A phenylalanine sits near the end of one helix of the target, a bacterial HTH arsR-type domain-containing protein. Its large, nonpolar ring is a useful landmark as we follow the mutation of an 83-residue minibinder.

Target sequence: MKTSASKNEIIKRELDQLFGEQNINIEIAAQCLKVMSHPARLRILCALRGGEQTVQNLEYYTGIKQSTLSQHLALLKSRGVLVSRRETTYSFYRFSNDQITQLFDLIKEVFCT

Starting binder: SEEDKVVEAIRKFLRSQGLEFLEEKLEEIREEVKEVEDPEIKRILIKLAKAVLKVMKRNEGDKEKVINIFKIGYDLVQVIANQ

The two are predicted to dock like this:
């Protein structure tokens, strides 16, 4: 009577802790997905998957002209997908964290297969 | 069905990693995908499930990363199914 219900309640409680109310995280994930779901931005993100890159290198790897590239990079940065650092006259871009990188890996698998 | 095959493969993988506590969330996803009527949305969700399995396998042995990848996939199902 009680034993089966109690076990299910314990399992449900553990799942709720892991998958608890994170509506803000879902909205953030949706915004990241939206900004990542663009052909030019996917090419940029592919070029960054192996490590940080300068704007010049991104232009070379993606074939996107610098003015358009800068607009995409600014958007990706403003939405928390990328961060940048400056070294003299060069700006380097990279993924902001591992979770965003893992989100990109999933997007790549969906669209590249 | 194709979604049932993918769910079973994910279940097998989760068990191999000691993560069978995630199976109830996996079953929630299966039911949501089953109820999707738009065939294009269902196809995207099935591709997502396959991608989740593939990326989880790349991180085999790292329970924290595997759990995070599963959770990201779960959240994406909610986003896509409600669009």
């Amino acid at each position: 009577m009680k034993t089966s219900a109690s076990k299910n309640e314990i399992i449900k409680r553990e799942l709720d802790q892991l998958f608890g109310e994170q509506n803000i995280n879902i909205e953030i994930a949706a915004q990241c997905l939206k900004v990542m779901s663009h052909p030019a931005r996917l090419r940029i993100l592919c070029a960054l998957r192996g490590g940080e890159q300068t704007v010049q290198n991104l232009e070379y790897y993606t074939g996107i002209k610098q003015s358009t590239l800068s607009q995409h990079l600014a958007l990706l940065k403003s939405r928390g997908v990328l961060v940048s650092r400056r070294e003299t006259t060069y700006s380097f871009y990279r993924f902001s964290n591992d979770q965003i990188t893992q989100l990109f890996d999933l997007i790549k698998e969906v669209f590249c297969t | 069905s194709e979604e049932d095959k993918v769910v079973e493969a994910i279940r097998k993988f989760l068990r191999s990693q000691g993560l069978e506590f995630l199976e109830e969330k996996l079953e929630e996803i299966r039911e949501e995908v089953k109820e999707v009527e738009d065939p294009e949305i269902k196809r995207i969700l099935i591709k997502l499930a396959k991608a989740v399995l593939k990326v989880m396998k790349r991180n085999e042995g790292d329970k924290e990363k595997v759990i995070n990848i599963f959770k990201i996939g779960y959240d994406l199902v909610q986003v896509i199914a409600n669009q």

All structures and effects on binding here are computed, not measured, and reflect how a structure prediction model judges the interface. Each design mutates the reference, the best binder so far, and is compared with it. Residues belong to the binder unless assigned to the target, as with our landmark, target Phe19.

## Design 1: K5E/D75I

The predicted effect of K5E/D75I is neutral. The mutations reverse a charge in helix 1 and remove one from helix 4, but the binder cannot be placed reliably before or after. The starting binder remains the reference.

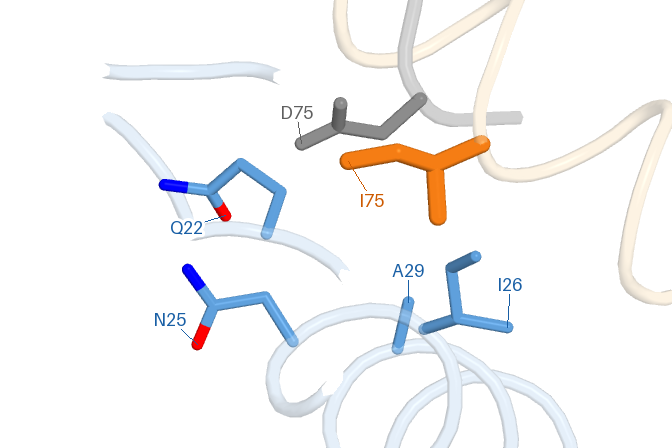
D75I near target Gln22, Asn25, Ile26 and Ala29, with the old side chain gray, the new one orange and target residues blue. In every panel, a dashed line is a polar contact in that particular model; the text follows the consensus of the predictions, so the two can differ.

## Design 2: K47L/D75E

K47L/D75E has a negative predicted effect. Helix 3 loses a positive charge, and the acid at position 75 grows longer. Neither binder docks convincingly, so contacts cannot explain the decline.

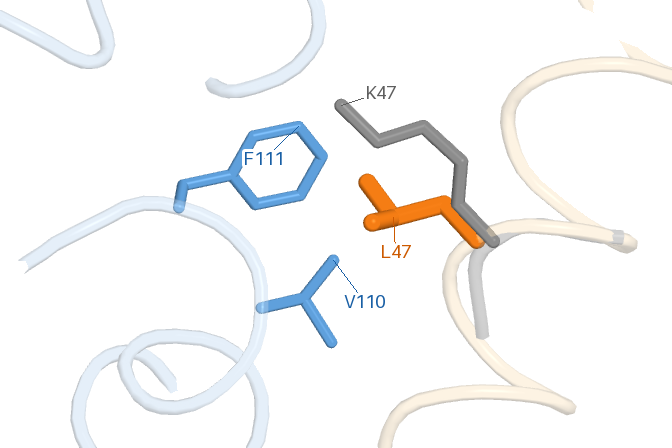
K47L near target Val110 and Phe111, with the old binder superimposed on the new pose.

## Design 3: K25L/V55Q/D75N

With K25L/V55Q/D75N, the predicted effect is strongly positive, and a defined complex emerges. Leu25 in helix 2 rests against target Asn8 and Ile11, and Gln55 in helix 3 against target Leu106. Asn75 hydrogen-bonds to the backbone of target Ile24 and touches target Asn25 and Ile26.

Unlike aspartate, asparagine can donate a hydrogen bond and has no charge to bury, while leucine plausibly suits a nonpolar neighbour better than lysine does. No mutation can be credited alone, and all three enter the reference.

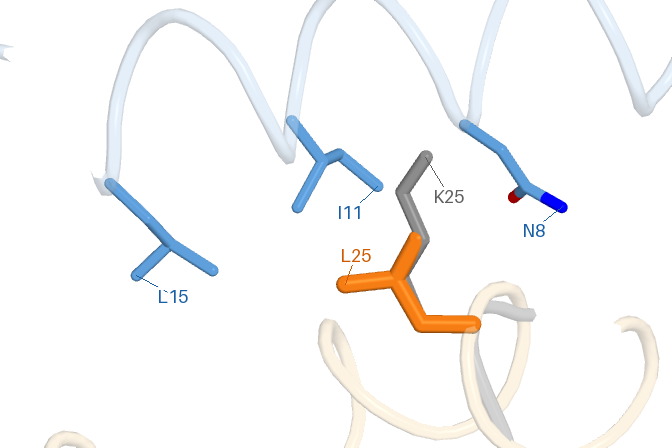
K25L near target Asn8, Ile11 and Leu15, with the old binder superimposed on the new pose.

## Design 4: E64K/N68S/V79A

The predicted effect of E64K/N68S/V79A is positive, making this the reference. In helix 4, Lys64 reaches target Leu18 as well as Phe19. The smaller Ser68 gives up target Gln99 but still touches target Phe19 and hydrogen-bonds to target Gln102. Ala79 keeps only Ala30 of valine's target partners. Lys71 also shifts its hydrogen bond from the backbone of target Leu15 to that of Ile24, so the gain may reflect a reseated helix.

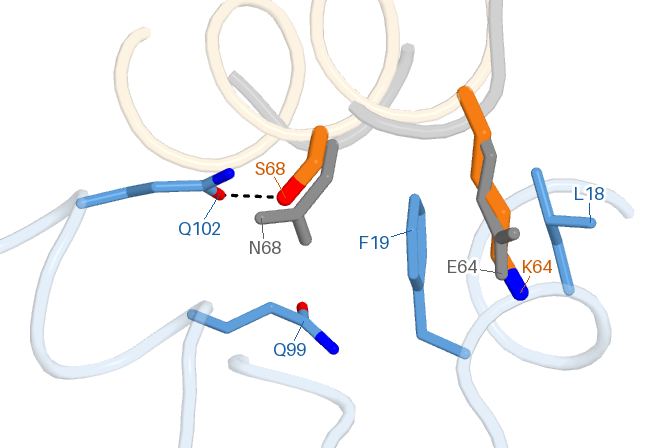
N68S and E64K with target Leu18, Phe19, Gln99 and Gln102.

## Design 5: S68M/I72V/A79W

For S68M/I72V/A79W, the predicted effect is strongly negative. Met68 spreads over more of the target but lacks serine's hydrogen bond to target Gln102. Val72 no longer reaches target Ile24, while Trp79 adds target Leu33. Gln55 and Leu76 both leave target Leu106, suggesting that the redistributed bulk disturbs the fit.

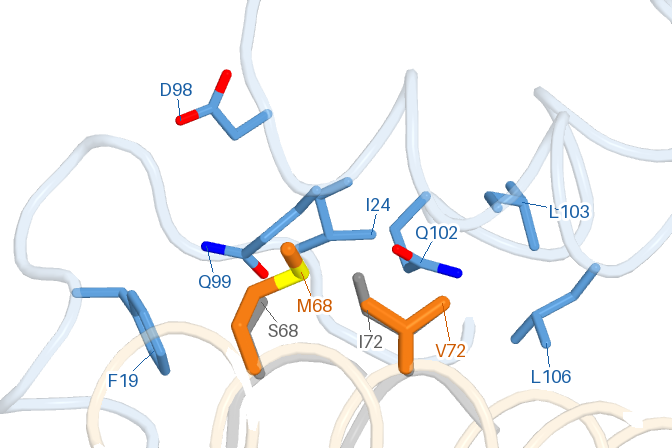
I72V and S68M with target Phe19, Ile24, Gln99, Gln102 and Leu106.

## Design 6: L25Q/S68Y

L25Q/S68Y produces a large negative predicted effect, and the binder's placement becomes uncertain. Glutamine puts a polar group where leucine met target Ile11, and tyrosine may be too large for serine's space between target Phe19 and Gln102.

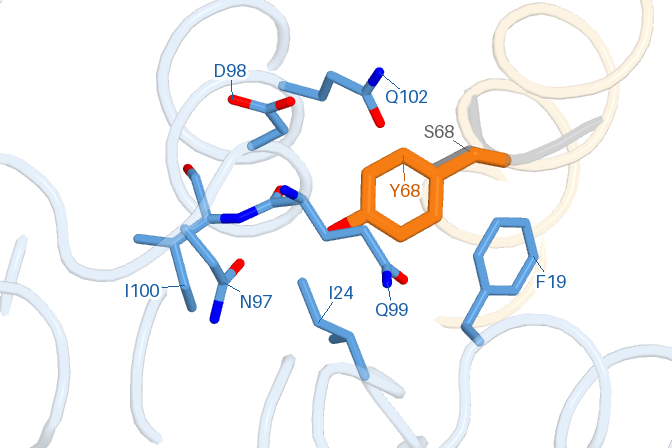
S68Y near target Phe19, Gln99 and Gln102, with the variant overlaid on the reference pose.

## Design 7: G73W/N75L/L76W

The predicted effect of G73W/N75L/L76W is sharply negative, with no dependable complex. Leucine cannot reproduce Asn75's hydrogen bond to the target backbone. Two tryptophans may also crowd target Leu106, which Gly73 only grazed and Leu76 lay against.

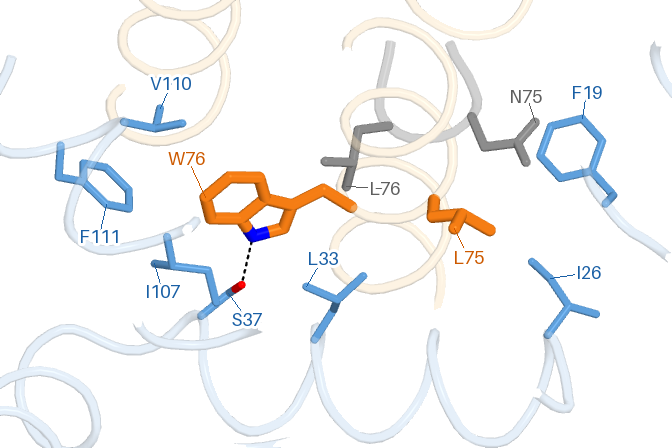
L76W and N75L with target Phe19, Ile26, Leu33 and Val110.

## Design 8: E28Q/Y74H

E28Q/Y74H gives a strongly negative predicted effect. In the reference, Glu28 hydrogen-bonds to target Asn8 and forms a salt bridge with target Lys12, which also hydrogen-bonds to Tyr74. Neither replacement holds a lasting contact, and neighbouring Leu25 loses both target residues. Polarity alone seems insufficient here, where charge and reach probably matter.

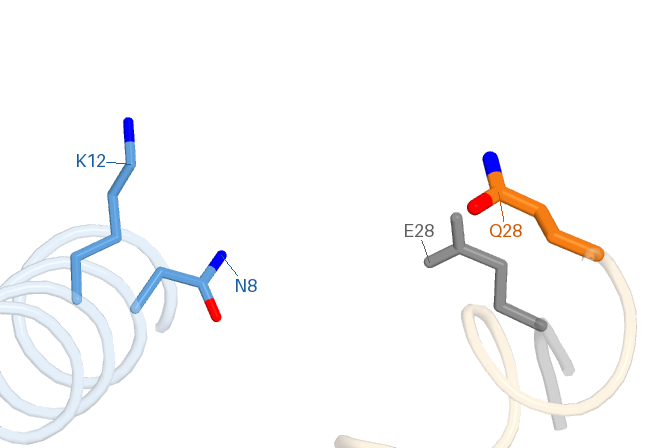
E28Q with target Asn8 and Lys12.

## Design 9: L48K/K64V/Y74K

A large negative predicted effect follows L48K/K64V/Y74K, and the binder no longer docks reliably. Lys48 brings charge to a nonpolar contact with target Val110, while Lys74 may repel target Lys12. Val64 offers less reach toward target Leu18 and Phe19.

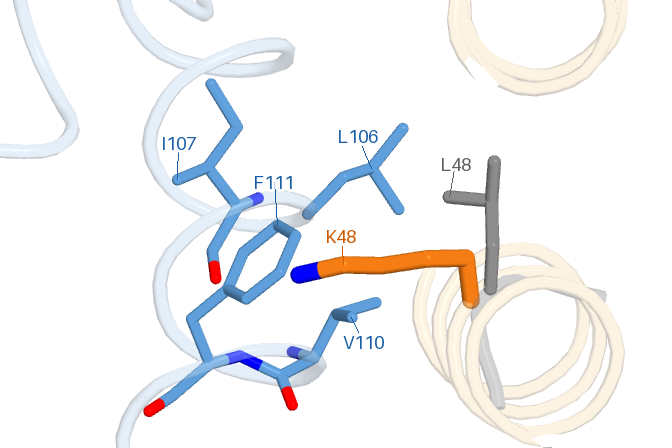
L48K near target Leu106, Ile107, Val110 and Phe111, with the variant overlaid on the reference pose.

## Design 10: S68H/I72H/N75I

With S68H/I72H/N75I, the predicted effect is heavily negative. Both histidines hydrogen-bond to target Gln99, but position 68 loses its bond to target Gln102, and position 72 leaves target Ile24, Leu103 and Leu106. Neither Ile75 nor Lys71 now bonds to the target backbone. The new polar contacts apparently cannot repay these losses.

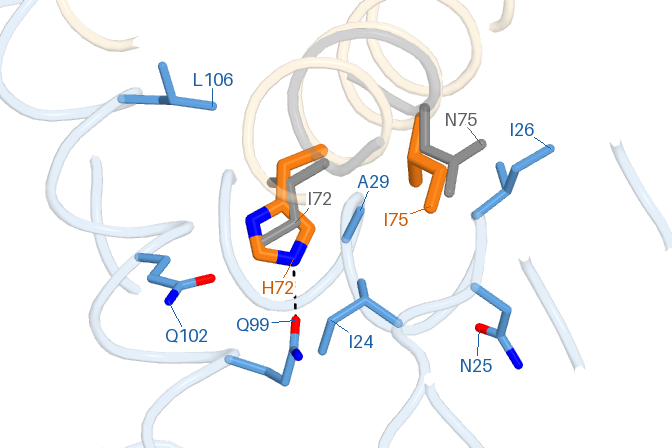
I72H and N75I with target Ile24, Ile26, Gln99 and Leu106.

## Design 11: I67V/K71G/N75I

The predicted effect of I67V/K71G/N75I is strongly negative. Position 67 trades target Phe19 for Leu18. Glycine removes the lysine chain that lay along target Leu15 and Phe19 and hydrogen-bonded to target Asn23 and Ile24. Ile75 touches more residues than asparagine did but loses its backbone bond, suggesting that this target loop needs polar partners.

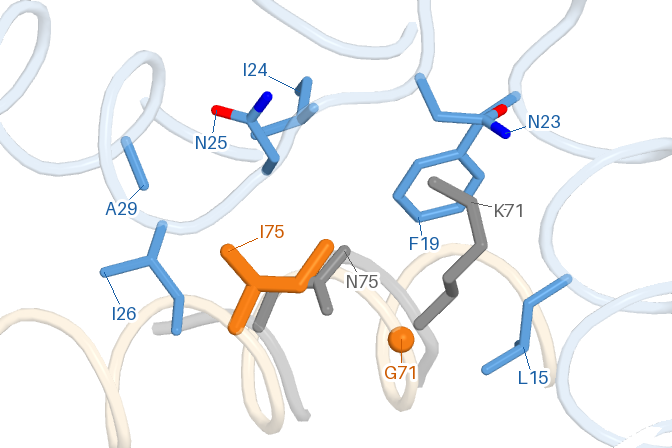
N75I and K71G with target Leu15, Phe19, Asn23 and Ile24.

## Design 12: K64V/I69N

K64V/I69N carries a large negative predicted effect. Val64 loses target Leu18 and only brushes Phe19, so lysine's long chain seems to cover this patch better than a short hydrophobic one. Asn69 drops isoleucine's contact with target Gln102, and Ile72 slips off target Leu106.

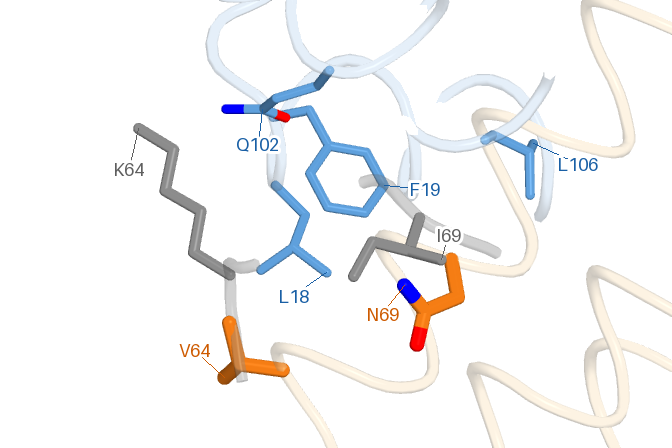
K64V and I69N with target Leu18, Phe19, Gln102 and Leu106.

## Design 13: L25Y/I44V/Y74F

For L25Y/I44V/Y74F, the predicted effect is sharply negative. Tyr25 meets target Leu15 instead of Asn8, Ile11 and Lys12. Phe74 lacks the hydroxyl that bonded to target Lys12, and Glu28 loses its polar contacts too. Position 44 skims target Val110 either way, so the trouble probably lies around target Lys12.

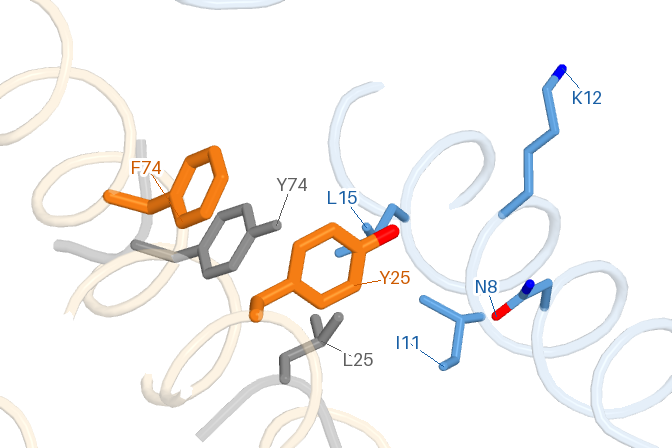
L25Y and Y74F with target Asn8, Ile11, Lys12 and Leu15.

## Design 14: A79V/Q83M

A79V/Q83M has a positive predicted effect, and both mutations join the reference. Restoring valine adds target Ala29 to the contact with Ala30, although Asn75 loses touch with target Asn25. This hints that V79A was not the useful part of design 4. Loop position 83 has no persistent target contact before or after, so any contribution from methionine is unexplained.

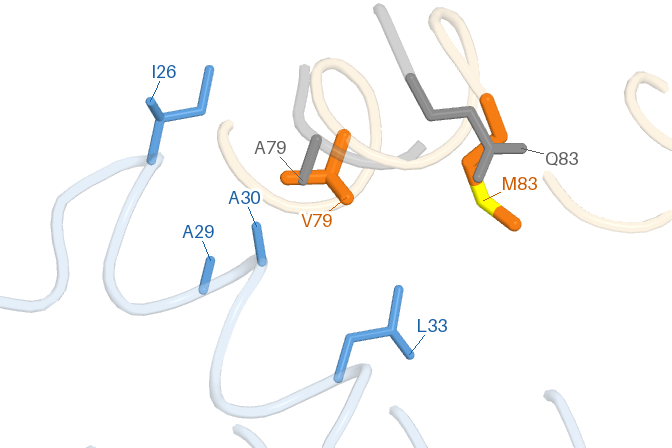
A79V and Q83M with target Ile26, Ala29, Ala30 and Leu33.

## Design 15: I67A/S68M/L76R

The predicted effect of I67A/S68M/L76R is strongly negative, leaving no trustworthy pose. Alanine trims the side chain covering target Leu18 and Phe19, and methionine removes the hydroxyl bonded to target Gln102. Arginine introduces a probably unwelcome charge where Leu76 met target Leu106.

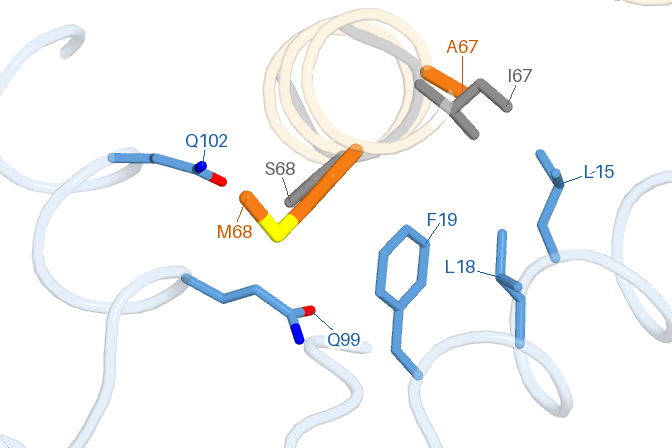
S68M and I67A near target Leu18, Phe19 and Gln102, with the variant overlaid on the reference pose.

## Design 16: E28A/L48G

E28A/L48G brings a large negative predicted effect and uncertain docking. Alanine cannot keep glutamate's bonds to target Asn8 and Lys12. Glycine removes the side chain that met target Val110 and may also destabilize helix 3.

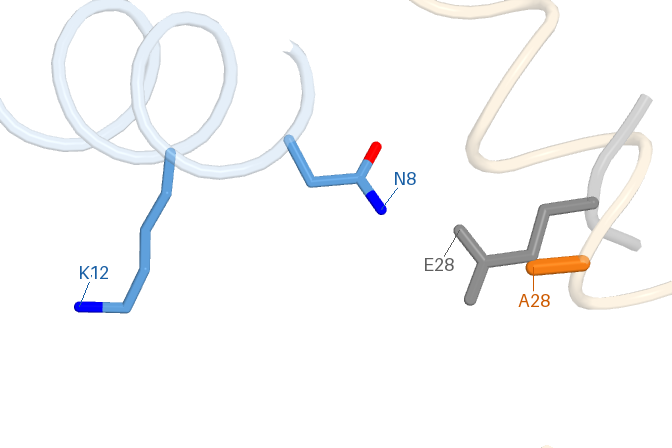
E28A with target Asn8 and Lys12.

## Design 17: L48I/A51M/N75S

With L48I/A51M/N75S, the predicted effect is strongly negative, and the complex is poorly defined. Serine may be too short to reach the backbone of target Ile24. Isoleucine changes the shape facing target Val110, and methionine could crowd target Glu109 where alanine fitted.

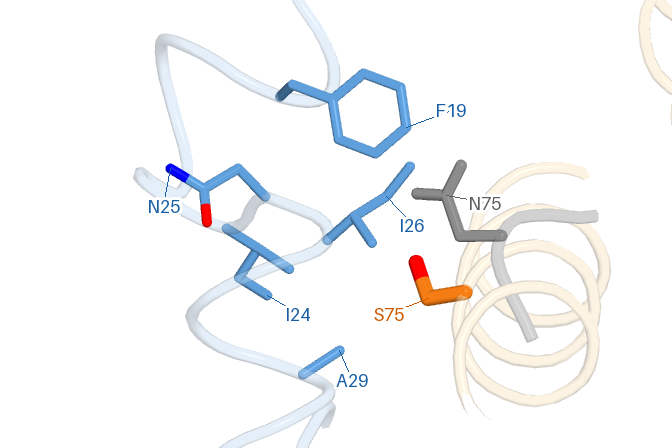
N75S with target Phe19, Ile24, Asn25, Ile26 and Ala29.

## What the target wants

Design 14 is the best overall, with predicted binding far better than at the start. It carries K25L/V55Q/E64K/N68S/D75N/Q83M.

Final binder: SEEDKVVEAIRKFLRSQGLEFLEELLEEIREEVKEVEDPEIKRILIKLAKAVLKQMKRNEGDKKKVISIFKIGYNLVQVIANM

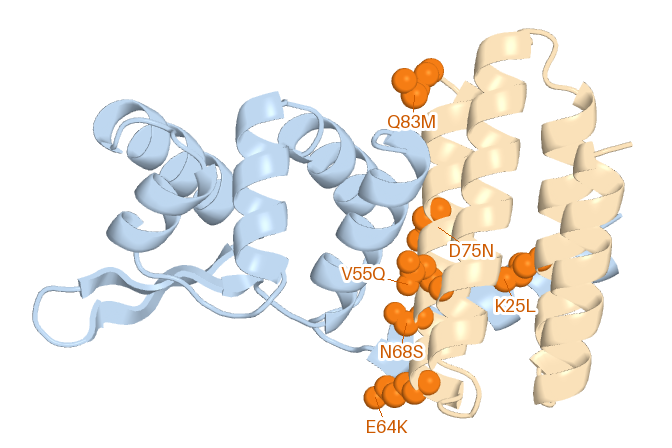
The final complex, with the target pale blue, the binder pale orange and side chains that differ from the start as orange spheres.

The predictions favor an interface centred on helix 4, although the mutations come in groups and individual preferences remain inferences. Target Leu18 and Phe19 suit the carbon chains of Lys64 and Ile67, with a small hydrogen-bonding residue at position 68. The target loop around Ile24 favors the donors Lys71 and Asn75. Ile72, Leu76 and Val79 supply medium-sized nonpolar side chains for target Leu106, Ala29 and Ala30.

On one flank, target Asn8, Ile11 and Lys12 favor leucine at position 25, an acid at 28 and tyrosine at 74. On the other, Leu48 covers target Val110, a small Ala51 fits beside target Glu109, and Gln55 meets target Leu106.

The predictions argue against bulky residues at position 68, charges at 48 or 76, shortened side chains around target Phe19, and trading the hydrogen bonds at 71, 74 and 75 for nonpolar surface.